The target is Protein GrpE from Bacteria candidate phyla.

Target sequence: MTKKKPVQSEETLQTQGVSGPEANKETDWENVAKRALADLDNYKKQQDKLRGEMTQFMNMALLARFLEVQDDLSRVLHTVHSKKLDPTTIPKDVMECQMGVMEGVGNILKKFDEIFKSEGLDKIEVKPGDKFDPATMEAISHEDHADYKDDAVIEQLQAGLKYKDQIIKPAKVRVGK

Starting sequence of the 63-residue minibinder: QRRRPRAHYSEAEKQELLDEYEAARDRGDKAGQWEFAEVVAAMSDDQFATAMELYQERLRRRQ

In silico complex, binder last:
């Protein structure tokens, strides 16, 4: 044969792996690889977005938890300060030790503030004499006062909070009529 | 302040809280998002972990 003649022409086409079927397979593999790389890139972009959303959610929840810890420390410091210990009845070395602890706790509270600020959480502080501003403040009372009138702030009862430039809690204040 | 934070929430309540969080996030409302963060912060540790798992599952379903 018959095998040699027809096989010669078919063998040339079928046995030329580089020029015939393998060229088609290489093109098919290139198209498969391009689709796979595009799919991987899309998957990476979606994973980055999901990680960003989870990070933001987690950061908010953790910041809120640590803010409660800072508030607890603030209450401890306020309680100790409000006692007004009499230095004539307490040994000097004990008083100095207590002052050192209070200073240390104060420095910790300041460090919390710096960390919160770096994460976009800022406190809204209001001073006596400031004009009441309902955008940033909530009046807990309106009362007559000798020194603060015309909707001036008498005292801040609680600092407000701002997160990434949005007010999330107003400062709570006493206001003078 | 709409709600007093609790240590324990049902799964349905957690899903409702997550709905409110996602709505606030989608509109850029940081105060609404923070309100949710405070609710989650008051949860017990196992409730907090469950709320985080529910949120992670929501993110996976959005793929």
């Amino acid at each position: 044969m018959t095998k040699k003649k027809p096989v010669q022409s078919e063998e040339t086409l079928q046995t030329q792996g580089v020029s015939g079927p393998e060229a088609n397979k290489e093109t098919d593999w290139e198209n498969v690889a391009k689709r796979a790389l595009a799919d991987l890139d899309n998957y990476k972009k979606q994973q980055d977005k999901l990680r960003g959303e989870m990070t933001q959610f987690m950061n908010m929840a953790l910041l809120a938890r640590f803010l409660e810890v800072q508030d607890d420390l603030s209450r401890v410091l306020h309680t100790v300060h409000s006692k007004k210990l009499d230095p004539t009845t307490i040994p000097k070395d004990v008083m100095e030790c207590q002052m050192g602890v209070m200073e240390g706790v104060g420095n910790i509270l300041k460090k919390f503030d710096e960390i919160f600020k770096s994460e976009g959480l800022d406190k809204i502080e209001v001073k006596p004499g400031d004009k009441f501003d309902p955008a940033t403040m909530e009046a807990i009372s309106h009362e007559d006062h000798a020194d603060y009138k015309d909707d001036a702030v008498i005292e801040q009862l609680q600092a407000g909070l701002k997160y990434k430039d949005q007010i999330i809690k107003p400062a709570k204040v006493r206001v003078g009529k | 302040q709409r709600r007093r934070p609790r240590a324990h929430y049902s799964e349905a309540e957690k899903q409702e809280l997550l709905d409110e969080y996602e709505a606030a996030r989608d509109r850029g409302d940081k105060a609404g998002q923070w309100e949710f963060a405070e609710v989650v912060a008051a949860m017990s540790d196992d409730q907090f972990a469950t709320a985080m798992e529910l949120y992670q599952e929501r993110l996976r379903r959005r793929q």

All structures and binding outcomes described here are computational predictions, and none has been measured.

Following Y55R, the complex is predicted to show severely impaired binding. In the starting design, Y55 of the binder's third helix rests against target M54 and F57, whereas the mutant cannot be placed on the target with confidence. A likely reason is that arginine brings a charged group, costly to strip of water, to a nonpolar patch. The starting design remains the parent sequence.

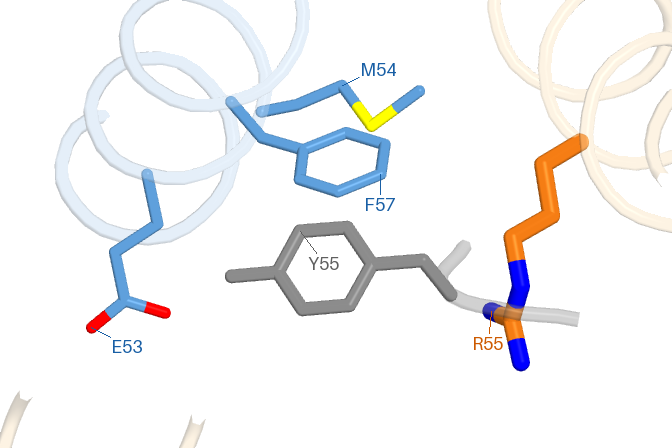
Y55R superimposed on the parent pose, with the old side chain in gray, the new one in orange, and target E53, M54 and F57 in blue. These views use one predicted model apiece and draw its polar contacts as dashes; a bond that most other predictions lack is treated as absent in the text.

When D45Y+Y55L is applied, predicted binding should persist essentially unchanged. Binder L55 still meets target M54 and F57, suggesting that an aliphatic side chain can stand in for the ring. Binder Y45 gives up the salt bridge that D45 makes with target R65. Elsewhere, binder V40 takes over from L18 against target F57, and binder F48 loses target A61 and R65. The pair is not retained.

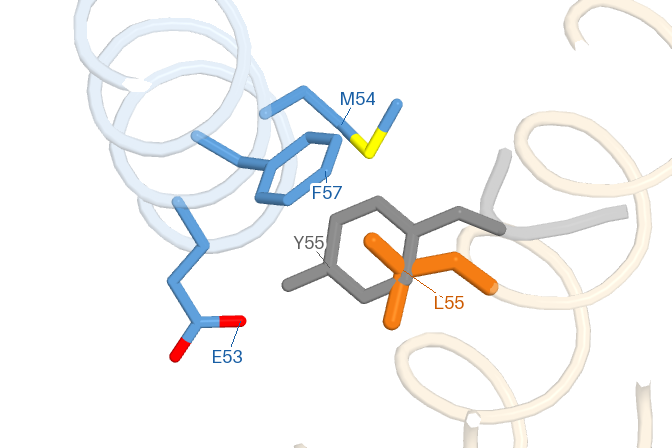
The Y55L replacement beside target E53, M54 and F57.

Carrying K30R, the binder forms a modelled interaction that roughly matches that of the parent sequence. Like lysine, arginine at this second-helix position lies along target Y163, K164 and Q166. It also reaches target I168, but the backbone hydrogen bond to Q166 disappears. The two long, basic side chains appear interchangeable here, and lysine stays.

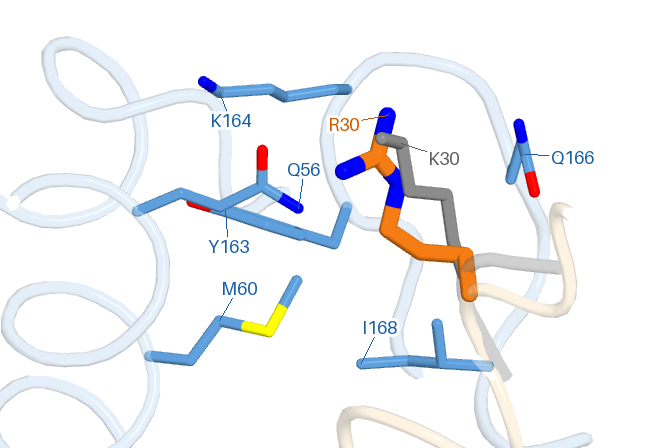
K30R among target Y163, K164, Q166 and I168.

There is reason to expect that Y21F makes binding neither stronger nor weaker. Without its hydroxyl, this first-helix ring keeps target F57 but loses target M60, while binder R25 comes to rest against target E53. The hydroxyl therefore seems dispensable in this background, and the parent sequence is unchanged.

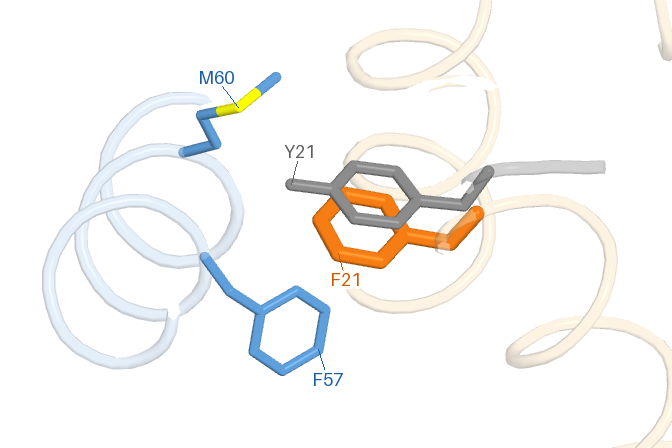
Y21F next to target F57 and M60.

Following A41G+M52F, the complex shows improved computed binding. In the second helix, binder A41 lies against target A64 and R65, whereas G41 makes a backbone hydrogen bond to R65. In the third, F52 keeps the methionine's contacts with target F57 and M58 but leaves M54. Binder E38, V40 and F48 gain target A64, F57 and L62, respectively, and binder F36 parts from F57. Removing a methyl group may let the helix approach more closely, and the rigid ring may suit the nonpolar surface, but neither replacement is tested alone. This mutant becomes the parent sequence.

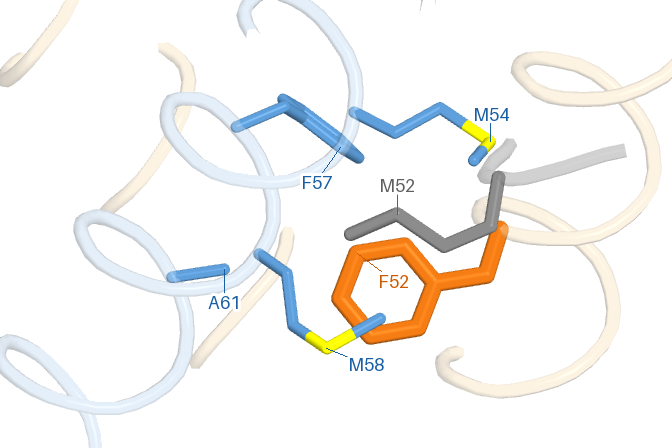
M52F with target M54, F57, M58 and A61.

When Y21V+K30S is applied, binding is predicted to weaken sharply. In the parent sequence, binder Y21 touches target F57 and binder K30 extends along target Y163, K164 and Q166; the mutant has no reliable bound arrangement. Both new side chains are shorter and may fail to reach these partners, although their effects cannot be separated. Neither is kept.

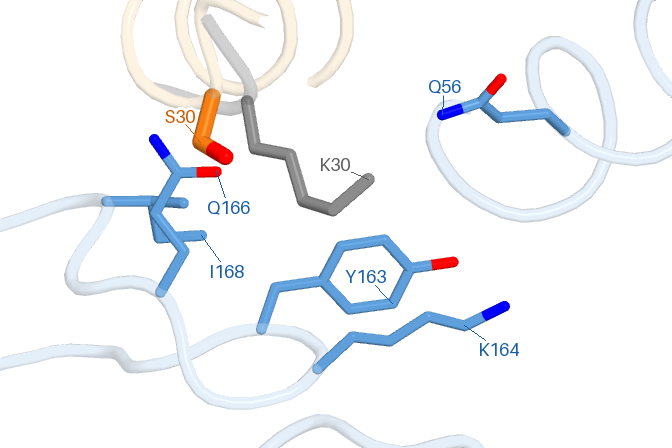
K30S superimposed on the parent pose, near target Y163, K164 and Q166.

Carrying L59P, the binder is expected to hold the target far more weakly than the parent sequence does. Binder L59 sits in the third helix against target L50, E53 and M54, and with proline the model settles on no convincing complex. Proline lacks both leucine's reach and the amide hydrogen needed for helical hydrogen bonding, so it may disturb the helix as well as the contact. Leucine stays.

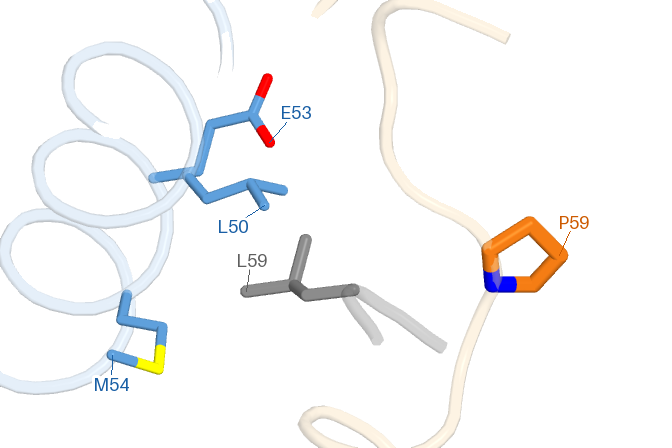
L59P superimposed on the parent pose, with target L50, E53 and M54.

There is reason to expect that Y21E+V40L makes binding much weaker. Binder Y21 and V40 both adjoin target F57 in the parent sequence, and the mutant's placement is uncertain. Glutamate would put a charge beside that nonpolar ring, while leucine could crowd it. Either or both may be responsible, and the pair is discarded.

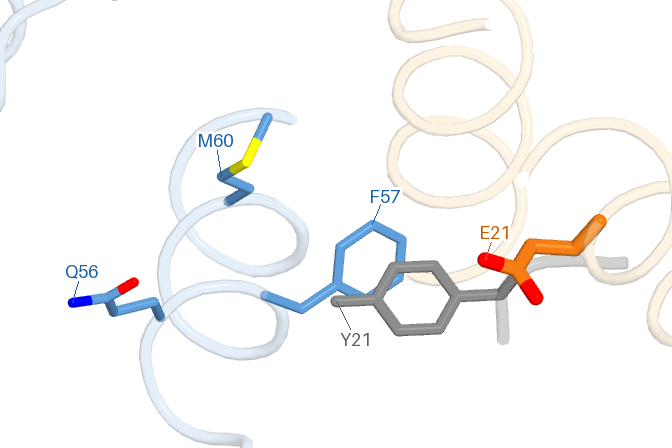
Y21E alongside target Q56, F57 and M60.

Following A31Y, modelled binding is greatly impaired. The methyl group of binder A31, in the second helix, lies directly against target I168, and the tyrosine mutant yields no dependable complex. The simplest inference is that a space suited to alanine cannot take a large ring. Alanine is retained.

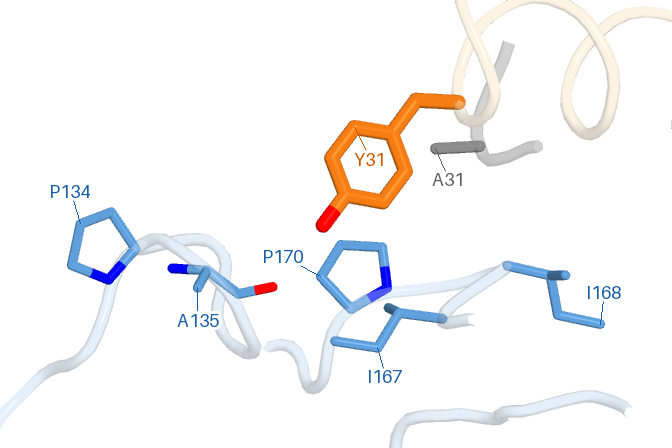
A31Y near target P134, A135, I167, I168 and P170.

When K30L is applied, the predicted interaction with the target strengthens. Binder L30 keeps target Y163 and Q166, gives up K164 and the backbone hydrogen bond to Q166, and now reaches target M60. Binder W34, a helical turn away, also gains target Y163. Leucine probably fits the nonpolar surface of M60 and Y163 better than lysine or arginine does, enough to outweigh the lost hydrogen bond. K30L joins the parent sequence.

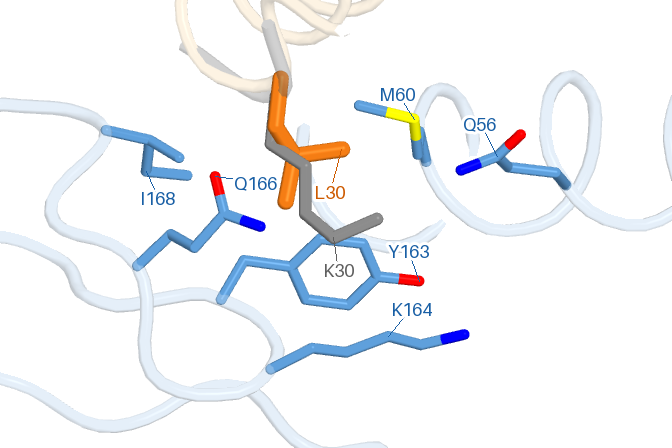
K30L among target M60, Y163, K164 and Q166.

Carrying L30S+Y55M, the binder forms a computed interaction far weaker than that of the parent sequence. Binder S30 touches only target Q166, losing M60 and Y163, whereas binder M55 keeps target F57 and adds M54. Binder W34 loses target Y163, binder F52 loses target F57, and the salt bridge from binder R62 to target E53 opens, although binder V40 gains target A61. The contacts point toward serine as the more damaging replacement, but no mutant isolates it. Both are dropped.

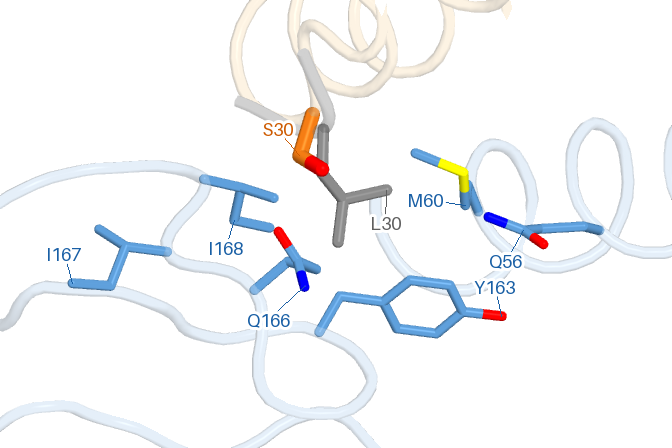
L30S with target M60, Y163, Q166 and I168.

There is reason to expect that W34I weakens binding drastically. From the second helix, binder W34 spans a hydrophobic site formed by target M60, L63, A64, L121, Y163 and I168, linking helical and strand residues. With isoleucine, no trustworthy binding mode emerges. Hydrophobicity alone seems insufficient where the broad indole ring is needed to cover the site, and tryptophan stays.

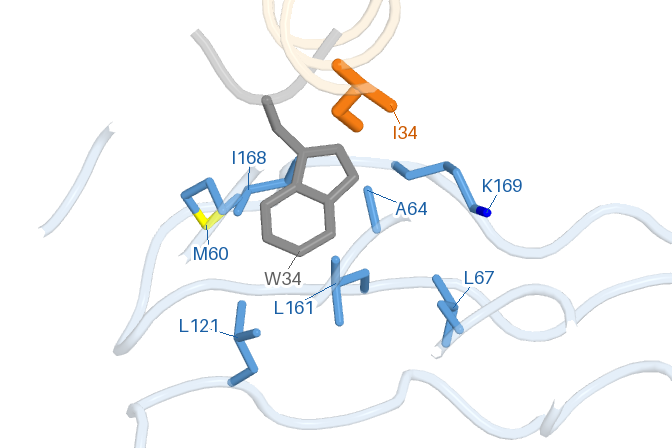
W34I surrounded by target M60, A64, L67, L121 and I168.

Following V40L+F48D, the complex is predicted to show much poorer binding. In the parent sequence, binder V40 meets target F57 from the second helix, and binder F48 covers target M58, A61 and L62 from the third; how the mutant sits on the target is uncertain. Aspartate would leave a short, charged side chain facing a nonpolar patch, and leucine may be too bulky beside F57. V40L also occurs in the unfavorable Y21E+V40L mutant but never alone, so the loss cannot be assigned to either replacement. Neither is carried forward.

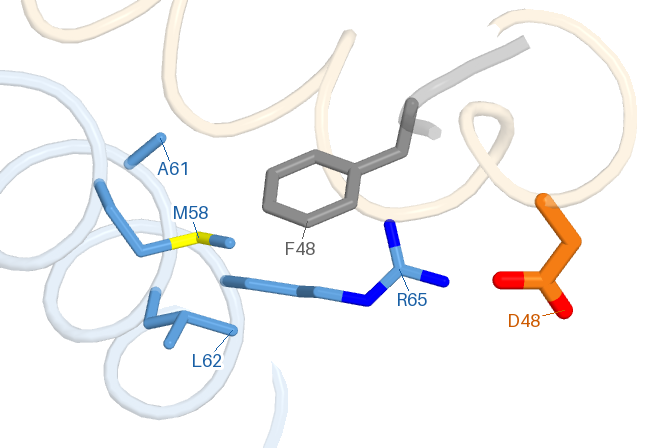
F48D superimposed on the parent pose, with target M58, A61, L62 and R65.

When F36A is applied, predicted binding should strengthen. Neither the parent's phenylalanine nor the new alanine at this second-helix position touches the target consistently. The gains appear elsewhere: binder Y21 forms a hydrogen bond to the backbone of target F57, and binder W34 reaches target L67. Removing the bulky ring may let the binder's helices settle differently, though the contacts do not establish how. F36A is carried into the parent sequence.

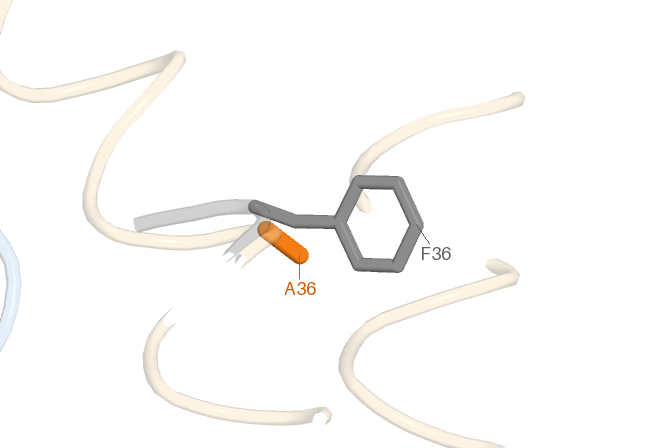
F36A, with no target residue close enough to be drawn.

Carrying W34V, the binder forms a modelled interaction far weaker than that of the parent sequence. Binder W34 by now covers target L67 along with its earlier partners, and the valine mutant cannot be positioned reliably. Valine is smaller still than isoleucine and shares its β-branching, which helices accommodate less readily. The result supports a need for a large, flat side chain, and the replacement is rejected.

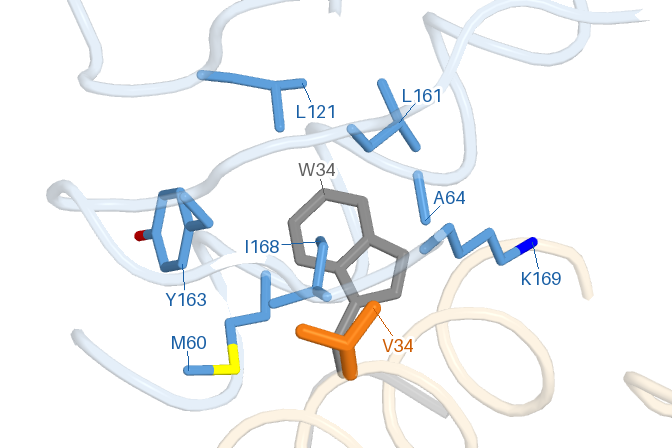
W34V superimposed on the parent pose, with target M60, A64, L121, Y163 and I168.

There is reason to expect that A49F leaves binding much as it is. Binder position 49 lies in the third helix and makes no lasting target contact as either alanine or phenylalanine. The added nonpolar surface apparently finds no partner, and alanine remains.

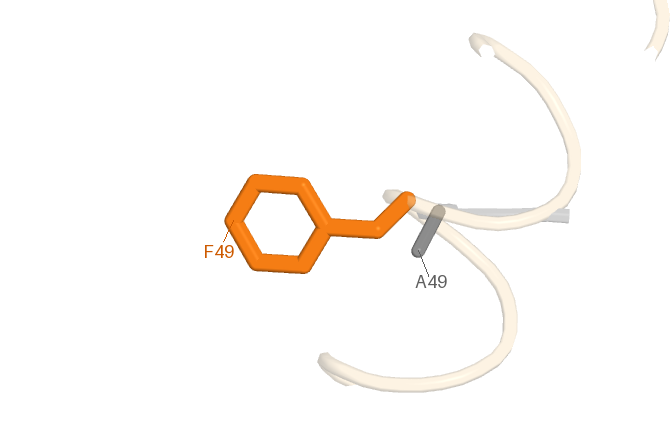
A49F, with no target residue near enough to appear.

Following E53D, computed binding is essentially unchanged. Binder E53, in the third helix and distinct from target E53, has no persistent contact with the target, and neither does the aspartate. Shortening a side chain outside the interface while conserving its charge plausibly changes little. The replacement is not adopted.

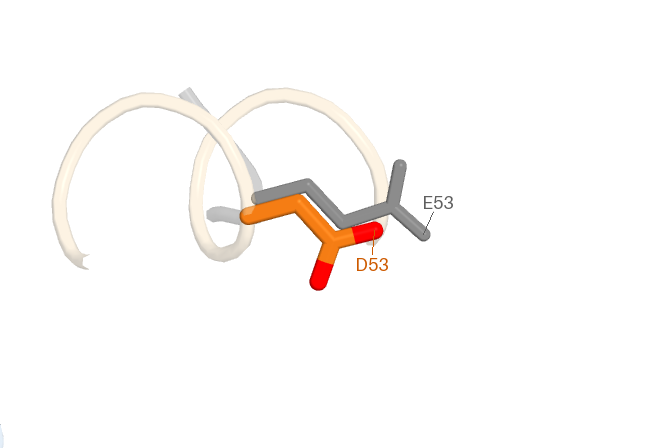
The binder's E53D replacement, with no target residue within drawing range.

When D45L+Q56E is applied, predicted binding stays about the same. Binder L45 only grazes target R65, in place of the aspartate's salt bridge, while binder E56 lies against target M54 as the glutamine does. Binder R60 gains target L50, and binder Y21 loses its hydrogen bond to the backbone of target F57. As with D45Y+Y55L, the salt bridge seems expendable, perhaps because water competes for both charges. The parent sequence stands.

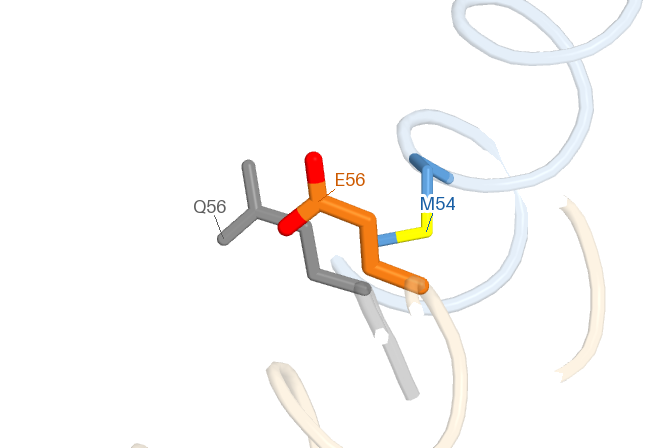
The binder's Q56E replacement, from D45L+Q56E, beside target M54.

Carrying Q56E alone, the binder is expected to bind about as well as the parent sequence. This third-helix position still touches target M54, presumably through the methylene groups that glutamine and glutamate share. Binder Y21 again loses its hydrogen bond to target F57, while binder Q63 gains one to the backbone of target Q46. Comparison with the preceding mutant suggests that D45L is itself close to neutral. Q56E is not kept.

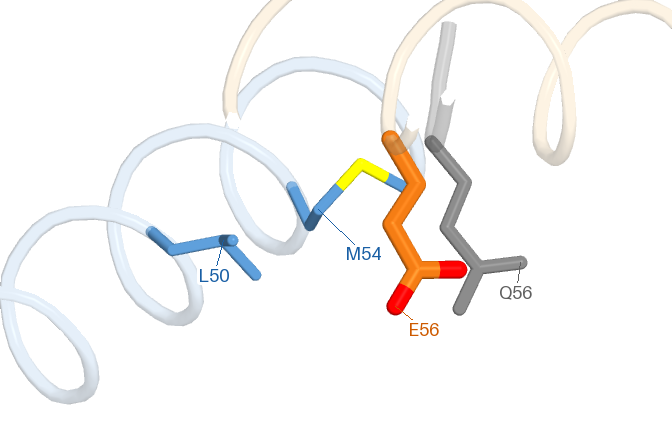
The binder's Q56E replacement with target L50 and M54.

The best design overall carries K30L+F36A+A41G+M52F. Its interface is modelled with confidence, and it is predicted to bind far better than the starting design.

Final sequence: QRRRPRAHYSEAEKQELLDEYEAARDRGDLAGQWEAAEVVGAMSDDQFATAFELYQERLRRRQ

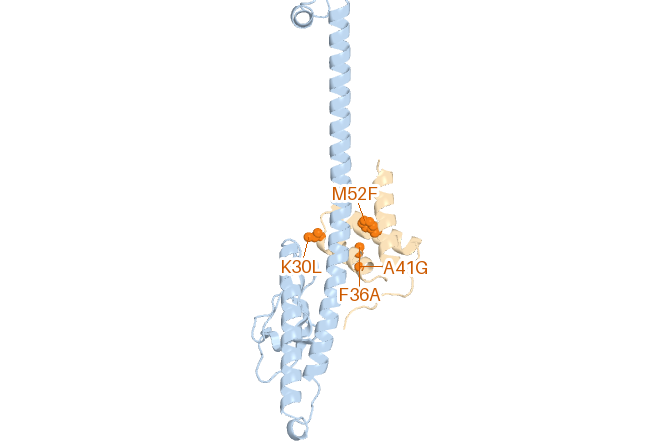
The whole final complex, with the target in pale blue, the binder in pale orange, and side chains that differ from the start as orange spheres.

The predictions favor a binder that covers two neighboring, largely nonpolar regions of GrpE. Where target M60, L63, A64 and L67 meet L121, Y163 and I168, they favor tryptophan at binder position 34, leucine rather than a basic residue at 30, and a small alanine at 31. Along the target's helical face from L50 to L62, and especially around F57, they favor an aromatic ring at binder position 21 and hydrophobic side chains at 40, 48, 52, 55 and 59. Glycine at 41 and phenylalanine at 52 are favored as a pair, and alanine at 36 appears to help indirectly. Binder positions 45, 49, 53 and 56 tolerate the replacements tried, including loss of the salt bridge to target R65.

The predictions disfavor smaller, branched side chains at binder position 34, a bulky ring at 31, arginine at 55 and proline at 59. Serine at 30, valine or glutamate at 21, leucine at 40, aspartate at 48 and methionine at 55 also warrant caution, although these appear only in double mutants. Overall, close nonpolar fit seems to matter more to predicted binding than any individual salt bridge or hydrogen bond examined here.